The target is a bacterial nicotinamidase-related amidase.

Target sequence: MALTTLDPITALIVIDLQSGLMGWPFAHPIGDIVARAAALGAAFRRRGLPVALVNVDGSSPGRTEQAPRQGNPNGNPIGNPFGGPLPEGWTDLIPELDRQPSDIVVTKRTRGAFASTDLESLLRARGVTQVVIAGVATAGGVESTARQAYEAGFNVTLAIDAMTDARPHAHAYSIEHVFPRLGETGSTQAIIDLVERTDAHELA

Starting minibinder sequence: MSEEDKERLAELRAIMSENFNALHALYLAARKAGKTDSPEYKALQRAVFDLFEAAAAEYEEISGESLNFYNILSQLGFLSD

Structure prediction before any mutation:
């Protein structure tokens, strides 16, 4: 479904653009993804719209075939899988996001940004009815966040050129087969154009 | 499992650990130098990733346990299963 409009109070959610993930070989140049997420952030802040910056420090609690002994109903902080602490700064948000005091900052302990945080209540308190989602990974934390936002009743927009995954086929699958059932997809520039045109607070 | 196998598995885990940590350290150095788009940084990133994956593949052949980079990142909550 093509991008049509943004609600008057729309928030940006940027998923997991954090130091420890930036060195990983993503399917798309990560510098381009970061630049587009930062441009979205700047545009939202210029219009007084909420920006939520999310990092991850944990994993979903359930056992899986890849994690048969994992399991903590409240999630677990990320440890170094080979022992000892993670490298210093591994969970830090990258400075290119230009974090401001007005930004919402949450640390998620699961794949989706809502399930282990107070993000929904923080957004609702600001009157948010729609979210725009960017960041990494498209079929991981981005998709899980989109599903959670949809189930919570938000209108969802995916900034599909401001996200990437290590798996090009998973990225393409989410965009083609998942996101259209959760919301609308659009480019960073198309979303910025809508944000810059929206004068709802001036018209109310 | 032989004692030789146990020693090799320990070596492979050390290689995986070093390269997991090195991937982040290389990024931080490249970012500080303003070179995250440079061909030199990209080549080092690829080399570290390939060393990790080769060690993980041999580790799996000996132990039956998958510790490849995708499974590690999935366990850390970054990728979908």

All structures and binding outcomes here are computed predictions, not measurements.

Step 1 is Y70F, in the binder's third helix. As a result, predicted affinity holds. Without its hydroxyl, the ring still rests on target R167 and trades target W24 for A166, so the hydroxyl seems dispensable. A tie leaves the best design so far unchanged, and Y70 stays.

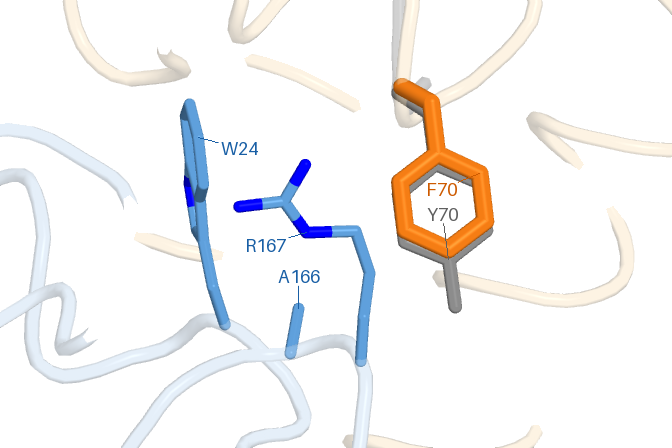
Y70F near target W24, A166 and R167, with the old side chain gray, the new one orange and the target's residues blue. These views use one predicted model apiece and draw its polar contacts as dashes; the description keeps to bonds found in a majority of the models.

Step 2 is S80Y, in the binder's tail. Relative to the best design so far, it is expected to bind about the same. Serine hydrogen-bonds to the backbone of target A139 and, through its own backbone, to target R167. Tyrosine only grazes this area, which suggests that those bonds are not essential.

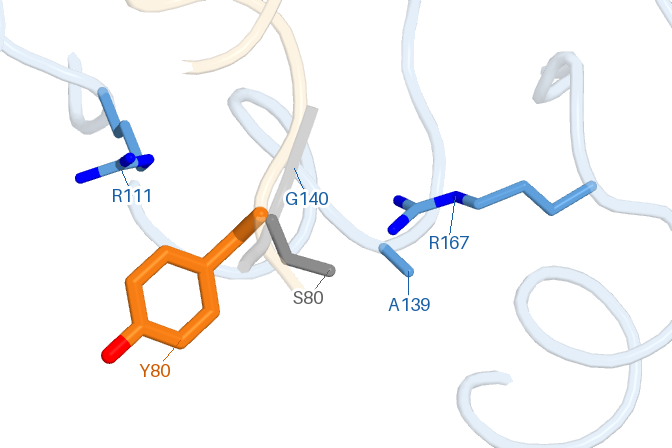
S80Y near target R111, A139, G140 and R167.

In step 3, what M16F in the first helix produces is essentially unaltered predicted binding. Both side chains lie against target F82. With the bulkier ring, however, binder F20 and F52 lose touch with F82, and binder R13 loses its hydrogen bond to the backbone of target P81.

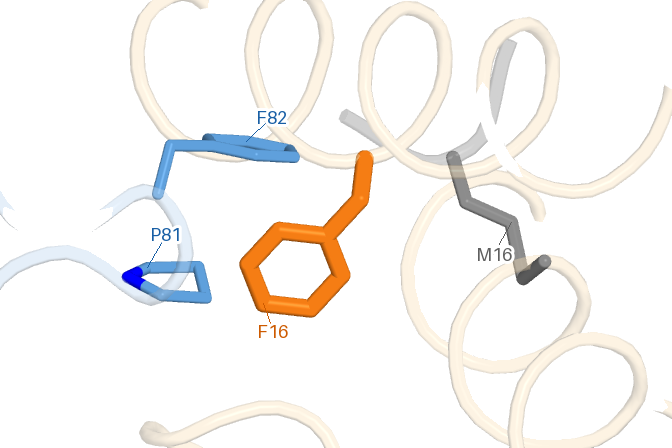
M16F beside target P81 and F82.

Step 4 makes M16Q at the same position, and computed affinity holds. Glutamine meets target F82 as methionine does. Since aromatic and polar replacements both tie, reaching F82 may matter more here than the exact chemistry.

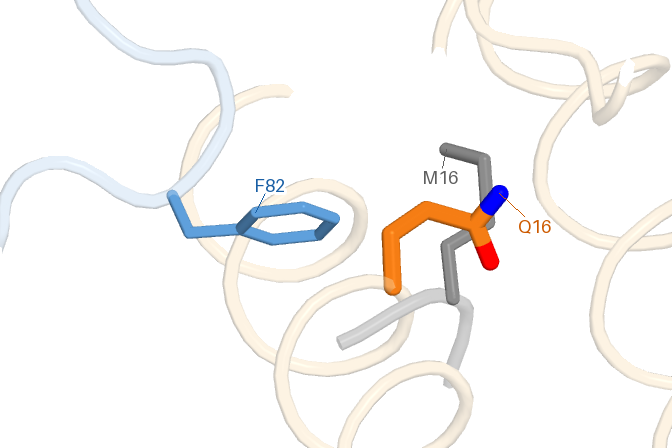
M16Q beside target F82.

Step 5, S17W in the first helix, is predicted to bind about as well as the best design so far. Serine touches target F82, while the much larger indole also reaches target N80 and P87. The broader contact brings no evident benefit.

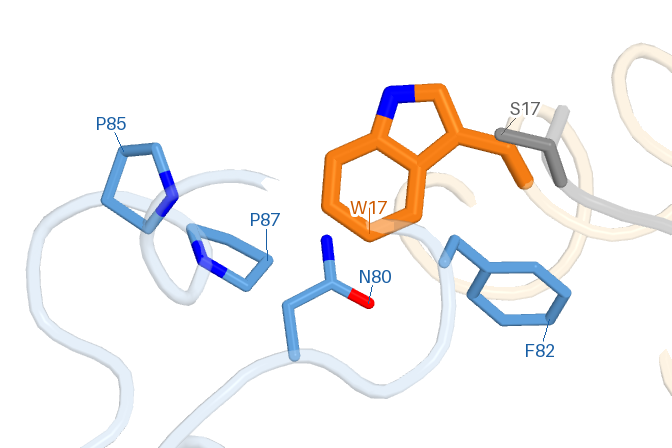
S17W with target N80, F82, P85 and P87.

In step 6, D81Y at the binder's C-terminus produces little change in modelled binding. Aspartate's salt bridge with target R111 gives way to a ring lying against target R167, which binder L79 no longer touches. The gain and losses may cancel.

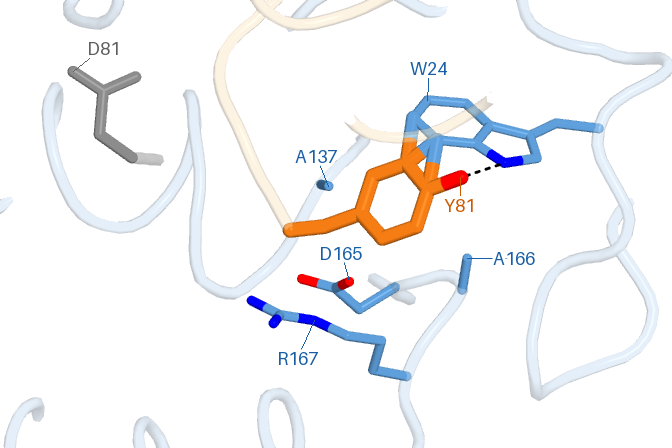
D81Y near target D165, A166 and R167, with the old binder laid onto the new pose.

Step 7 is F78W, in the tail, and predicted affinity stays level. Either ring sits against target L21, so the extra bulk finds no new partner. The starting design remains the best so far.

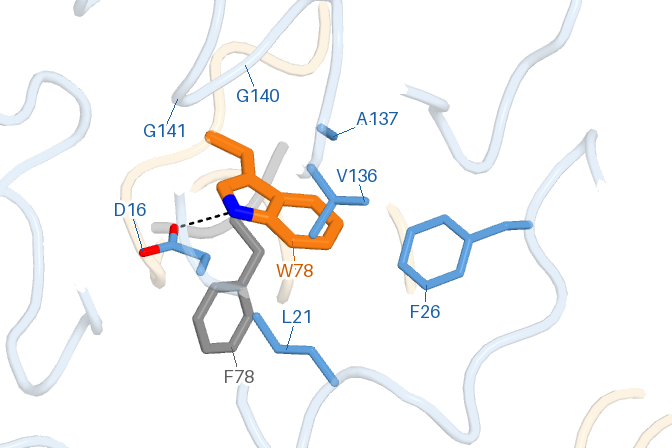
F78W among target residues including L21, F26 and A137.

Step 8 is F69Q, in the third helix. Relative to the best design so far, it is predicted to bind better. Phenylalanine leans on target W24, whereas glutamine hydrogen-bonds to target R69, touches target A67 and forms a backbone-to-backbone hydrogen bond with target Q66. Target W24 also loses binder Y70 but gains binder F20 and F52. The benefit may come from the new polar contacts, from this repacking around W24, or from both. F69Q is carried forward, and several other binder residues now start from different contacts.

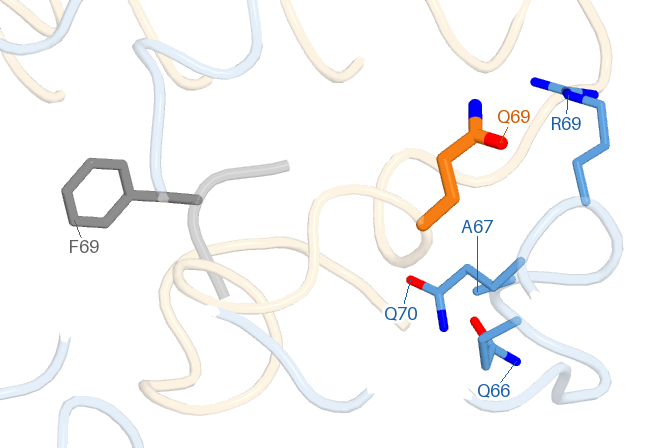
F69Q with target Q66, A67, R69 and Q70, the old binder overlaid on the new pose.

Step 9 combines L23D in the first helix, L73V in the third and F78Y in the tail. What they produce is weaker predicted binding. Binder L23 touches target W24, but aspartate meets target G23 instead. The shorter valine keeps target W24 while losing P81 and F82, and tyrosine leaves target W24, P25, F26 and A166 for R167. The binder shifts, and its F49 and F52 also come off W24. Eroded hydrophobic packing is a plausible cause, though no single substitution can be blamed. None is kept.

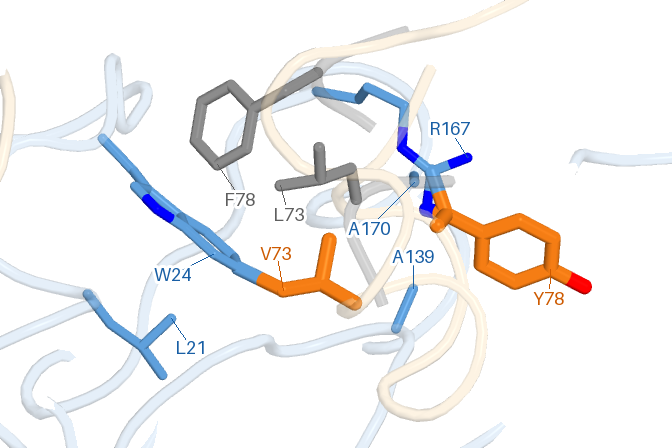
F78Y and L73V near target L21, W24 and R167, with the old binder laid onto the new pose.

Step 10 makes R13Y and H24M in the first helix and L73K in the third. As a result, predicted affinity falls sharply. Tyrosine keeps arginine's contact with target F82 and adds a hydrogen bond to its backbone. Methionine stays against target S19, G20 and W90 but lacks histidine's hydrogen bond to S19. Lysine finds no lasting partner, where leucine touches target W24, P81 and F82, and the binder shifts. A charge probably suits that nonpolar patch poorly, but the lost hydrogen bond may matter too. All three are discarded.

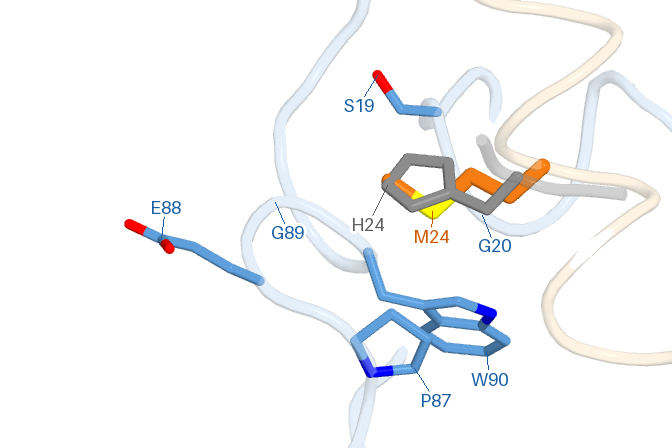
H24M among target residues including S19, G20, G89 and W90.

Step 11 joins L28K in the first helix, N68Q in the loop before the third, and Q75E in the third. The variant is expected to bind about as well as the best design so far. Binder position 28 stays at the fringe of the interface, and Q68 touches target Q66 without asparagine's hydrogen bond. Binder E75 forms salt bridges with target K108 and R111, where glutamine only brushes R111 and A137. The cost of stripping water from these charges may offset their pairing. The set is not kept.

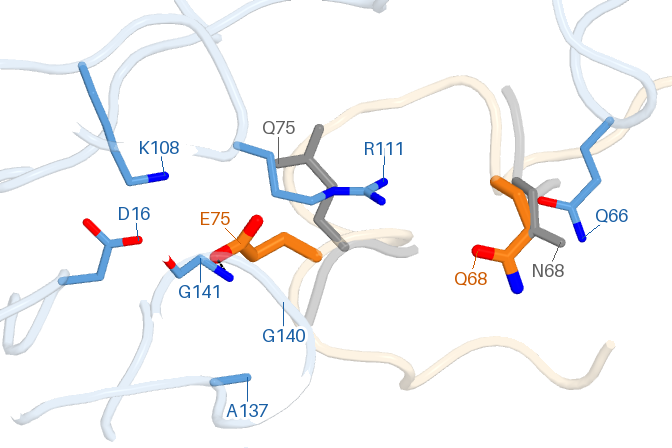
Q75E and N68Q near target Q66, K108 and R111.

In step 12, Q75R leaves predicted binding essentially unaltered. Arginine lies against target A67 and hydrogen-bonds to the backbone of target Q66, while binder R46 loses target P25. Neither charge at binder position 75 has shown an advantage in this background, so glutamine stays.

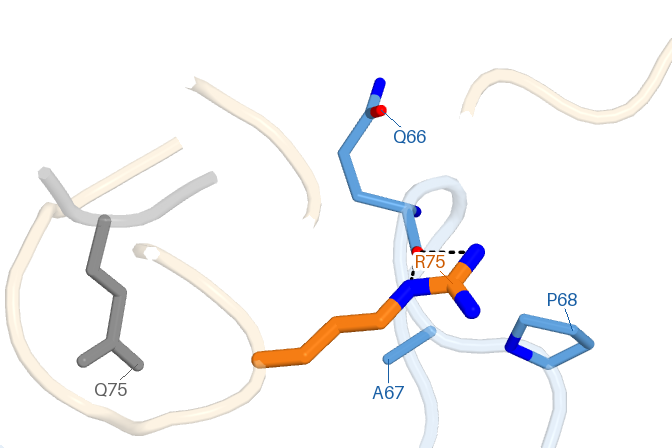
Q75R with target Q66, A67 and P68, the old binder overlaid on the new pose.

Step 13 is F78V, in the tail. As a result, computed affinity increases. Valine keeps target W24 and F26 but gives up the ring's contacts with target P25 and A166. Elsewhere, binder E65 settles against target R69, and binder N71 gains a hydrogen bond to the backbone of target Q66. A compact hydrophobic side chain may let the neighboring segment seat better, which fits the lack of gain from tryptophan and from the set containing tyrosine. F78V is carried forward with F69Q.

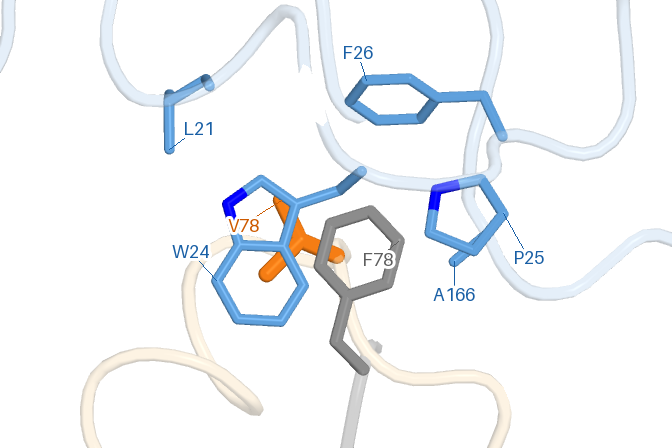
F78V with target L21, W24, P25, F26 and A166.

Step 14, I72V in the third helix, is predicted to bind much like the best design so far. Isoleucine touches target S59, while valine meets target W24 and F82. Binder E65 meanwhile loses its salt bridge with target R69, perhaps offsetting the new packing. Isoleucine stays.

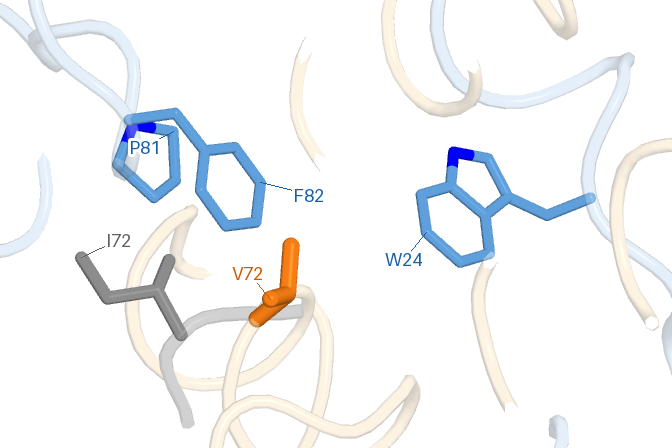
I72V near target W24, P81 and F82, with the old binder laid onto the new pose.

In step 15, what R31Q in the first helix produces is about the same modelled binding. Glutamine preserves the contact with target P95 but cannot form arginine's salt bridge with target E96. That bridge appears dispensable, though contacts gained elsewhere may compensate. R31Q is not adopted.

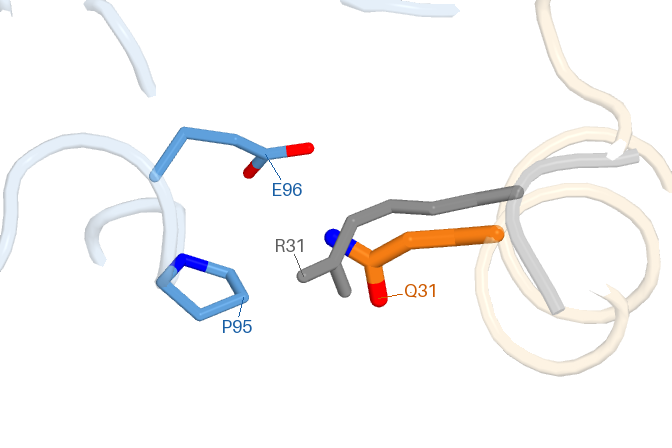
R31Q beside target P95 and E96.

Step 16 makes N21Y and L23Q in the first helix and L67K in the loop before the third. With these, predicted affinity decreases. Where asparagine only skims target P87, tyrosine rests on it and hydrogen-bonds to target N80 and the backbone of P85. But glutamine nearly loses leucine's contact with target W24, lysine loses target F82, and binder F49 and F52 leave W24. As in step 9, a polar replacement for binder L23 accompanies poorer packing on W24, although neither step isolates it. The set is dropped.

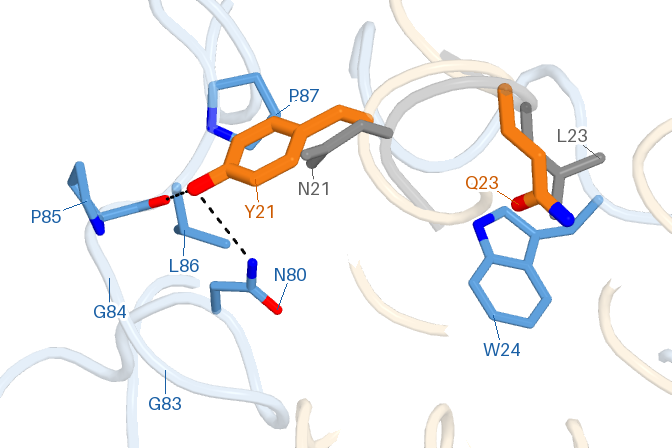
N21Y and L23Q near target W24, N80, P85 and P87.

Step 17 combines E7K in the first helix with Y70I and Q75R in the third. Relative to the best design so far, the variant is predicted to bind better. Binder position 7 has no stable target contact before or after. Isoleucine rests on target R167, where tyrosine only grazes target F82. Arginine touches and hydrogen-bonds to target Q70, replacing glutamine's contact with target R111. In the tail, binder L79 gains target A137, and binder S80 gains target R111 and R167. Q75R alone ties in an earlier background, so the gain may depend on its companions or on F78V, and the credit cannot be divided. All three are kept.

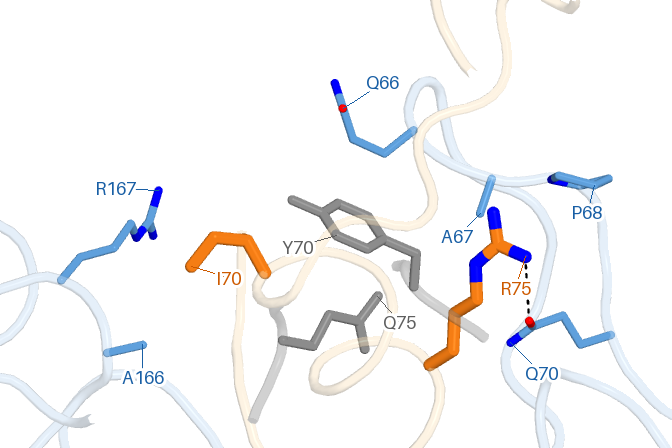
Q75R and Y70I near target Q66, Q70 and R167, the old binder overlaid on the new pose.

The best design overall carries E7K, F69Q, Y70I, Q75R and F78V. It is predicted to bind far better than the start, and its interface is modelled with confidence.

Final sequence: MSEEDKKRLAELRAIMSENFNALHALYLAARKAGKTDSPEYKALQRAVFDLFEAAAAEYEEISGESLNQINILSRLGVLSD

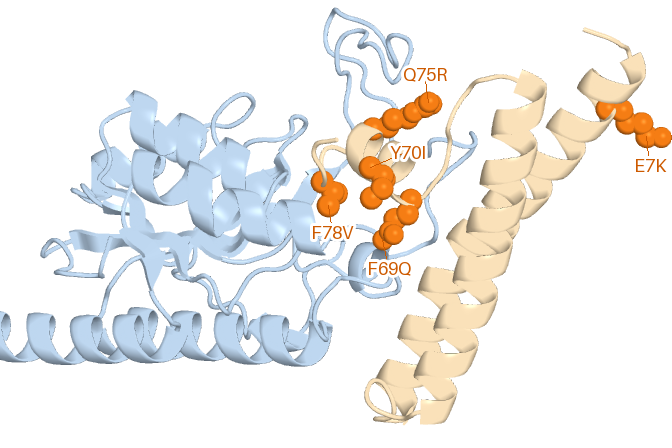
The whole final complex, with the target pale blue, the binder pale orange and the side chains that differ from the start as orange spheres.

The predictions favor, above all, a hydrophobic surface against target W24, P81 and F82. In the final model, binder F20, L23, F49, F52, I72, L73 and L76 supply it with aromatic and aliphatic side chains. Hydrogen-bonding residues border it, with binder H24 paired to target S19, binder Q45 to the backbone of target G23, and binder S74 to target R111.

They also favor glutamine at binder position 69 and valine at 78 over phenylalanine. The partners of both vary between models, so the explanations remain tentative: binder Q69 ends up against target W24 and bonded to the backbone of P25, while binder V78 touches target L21 and shares a backbone hydrogen bond with target G141. Binder I70 against target R167 and binder R75 against target Q70 are favored as part of a set with K7.

The predictions argue against combinations that put polar or charged residues at binder positions 23, 67 or 73, or remove the hydrogen bond of binder H24, although these changes are seen only in groups. Larger aromatics at binder positions 16, 17, 78, 80 and 81 bring no predicted gain, so preserving the hydrophobic center looks more useful than adding bulk around it.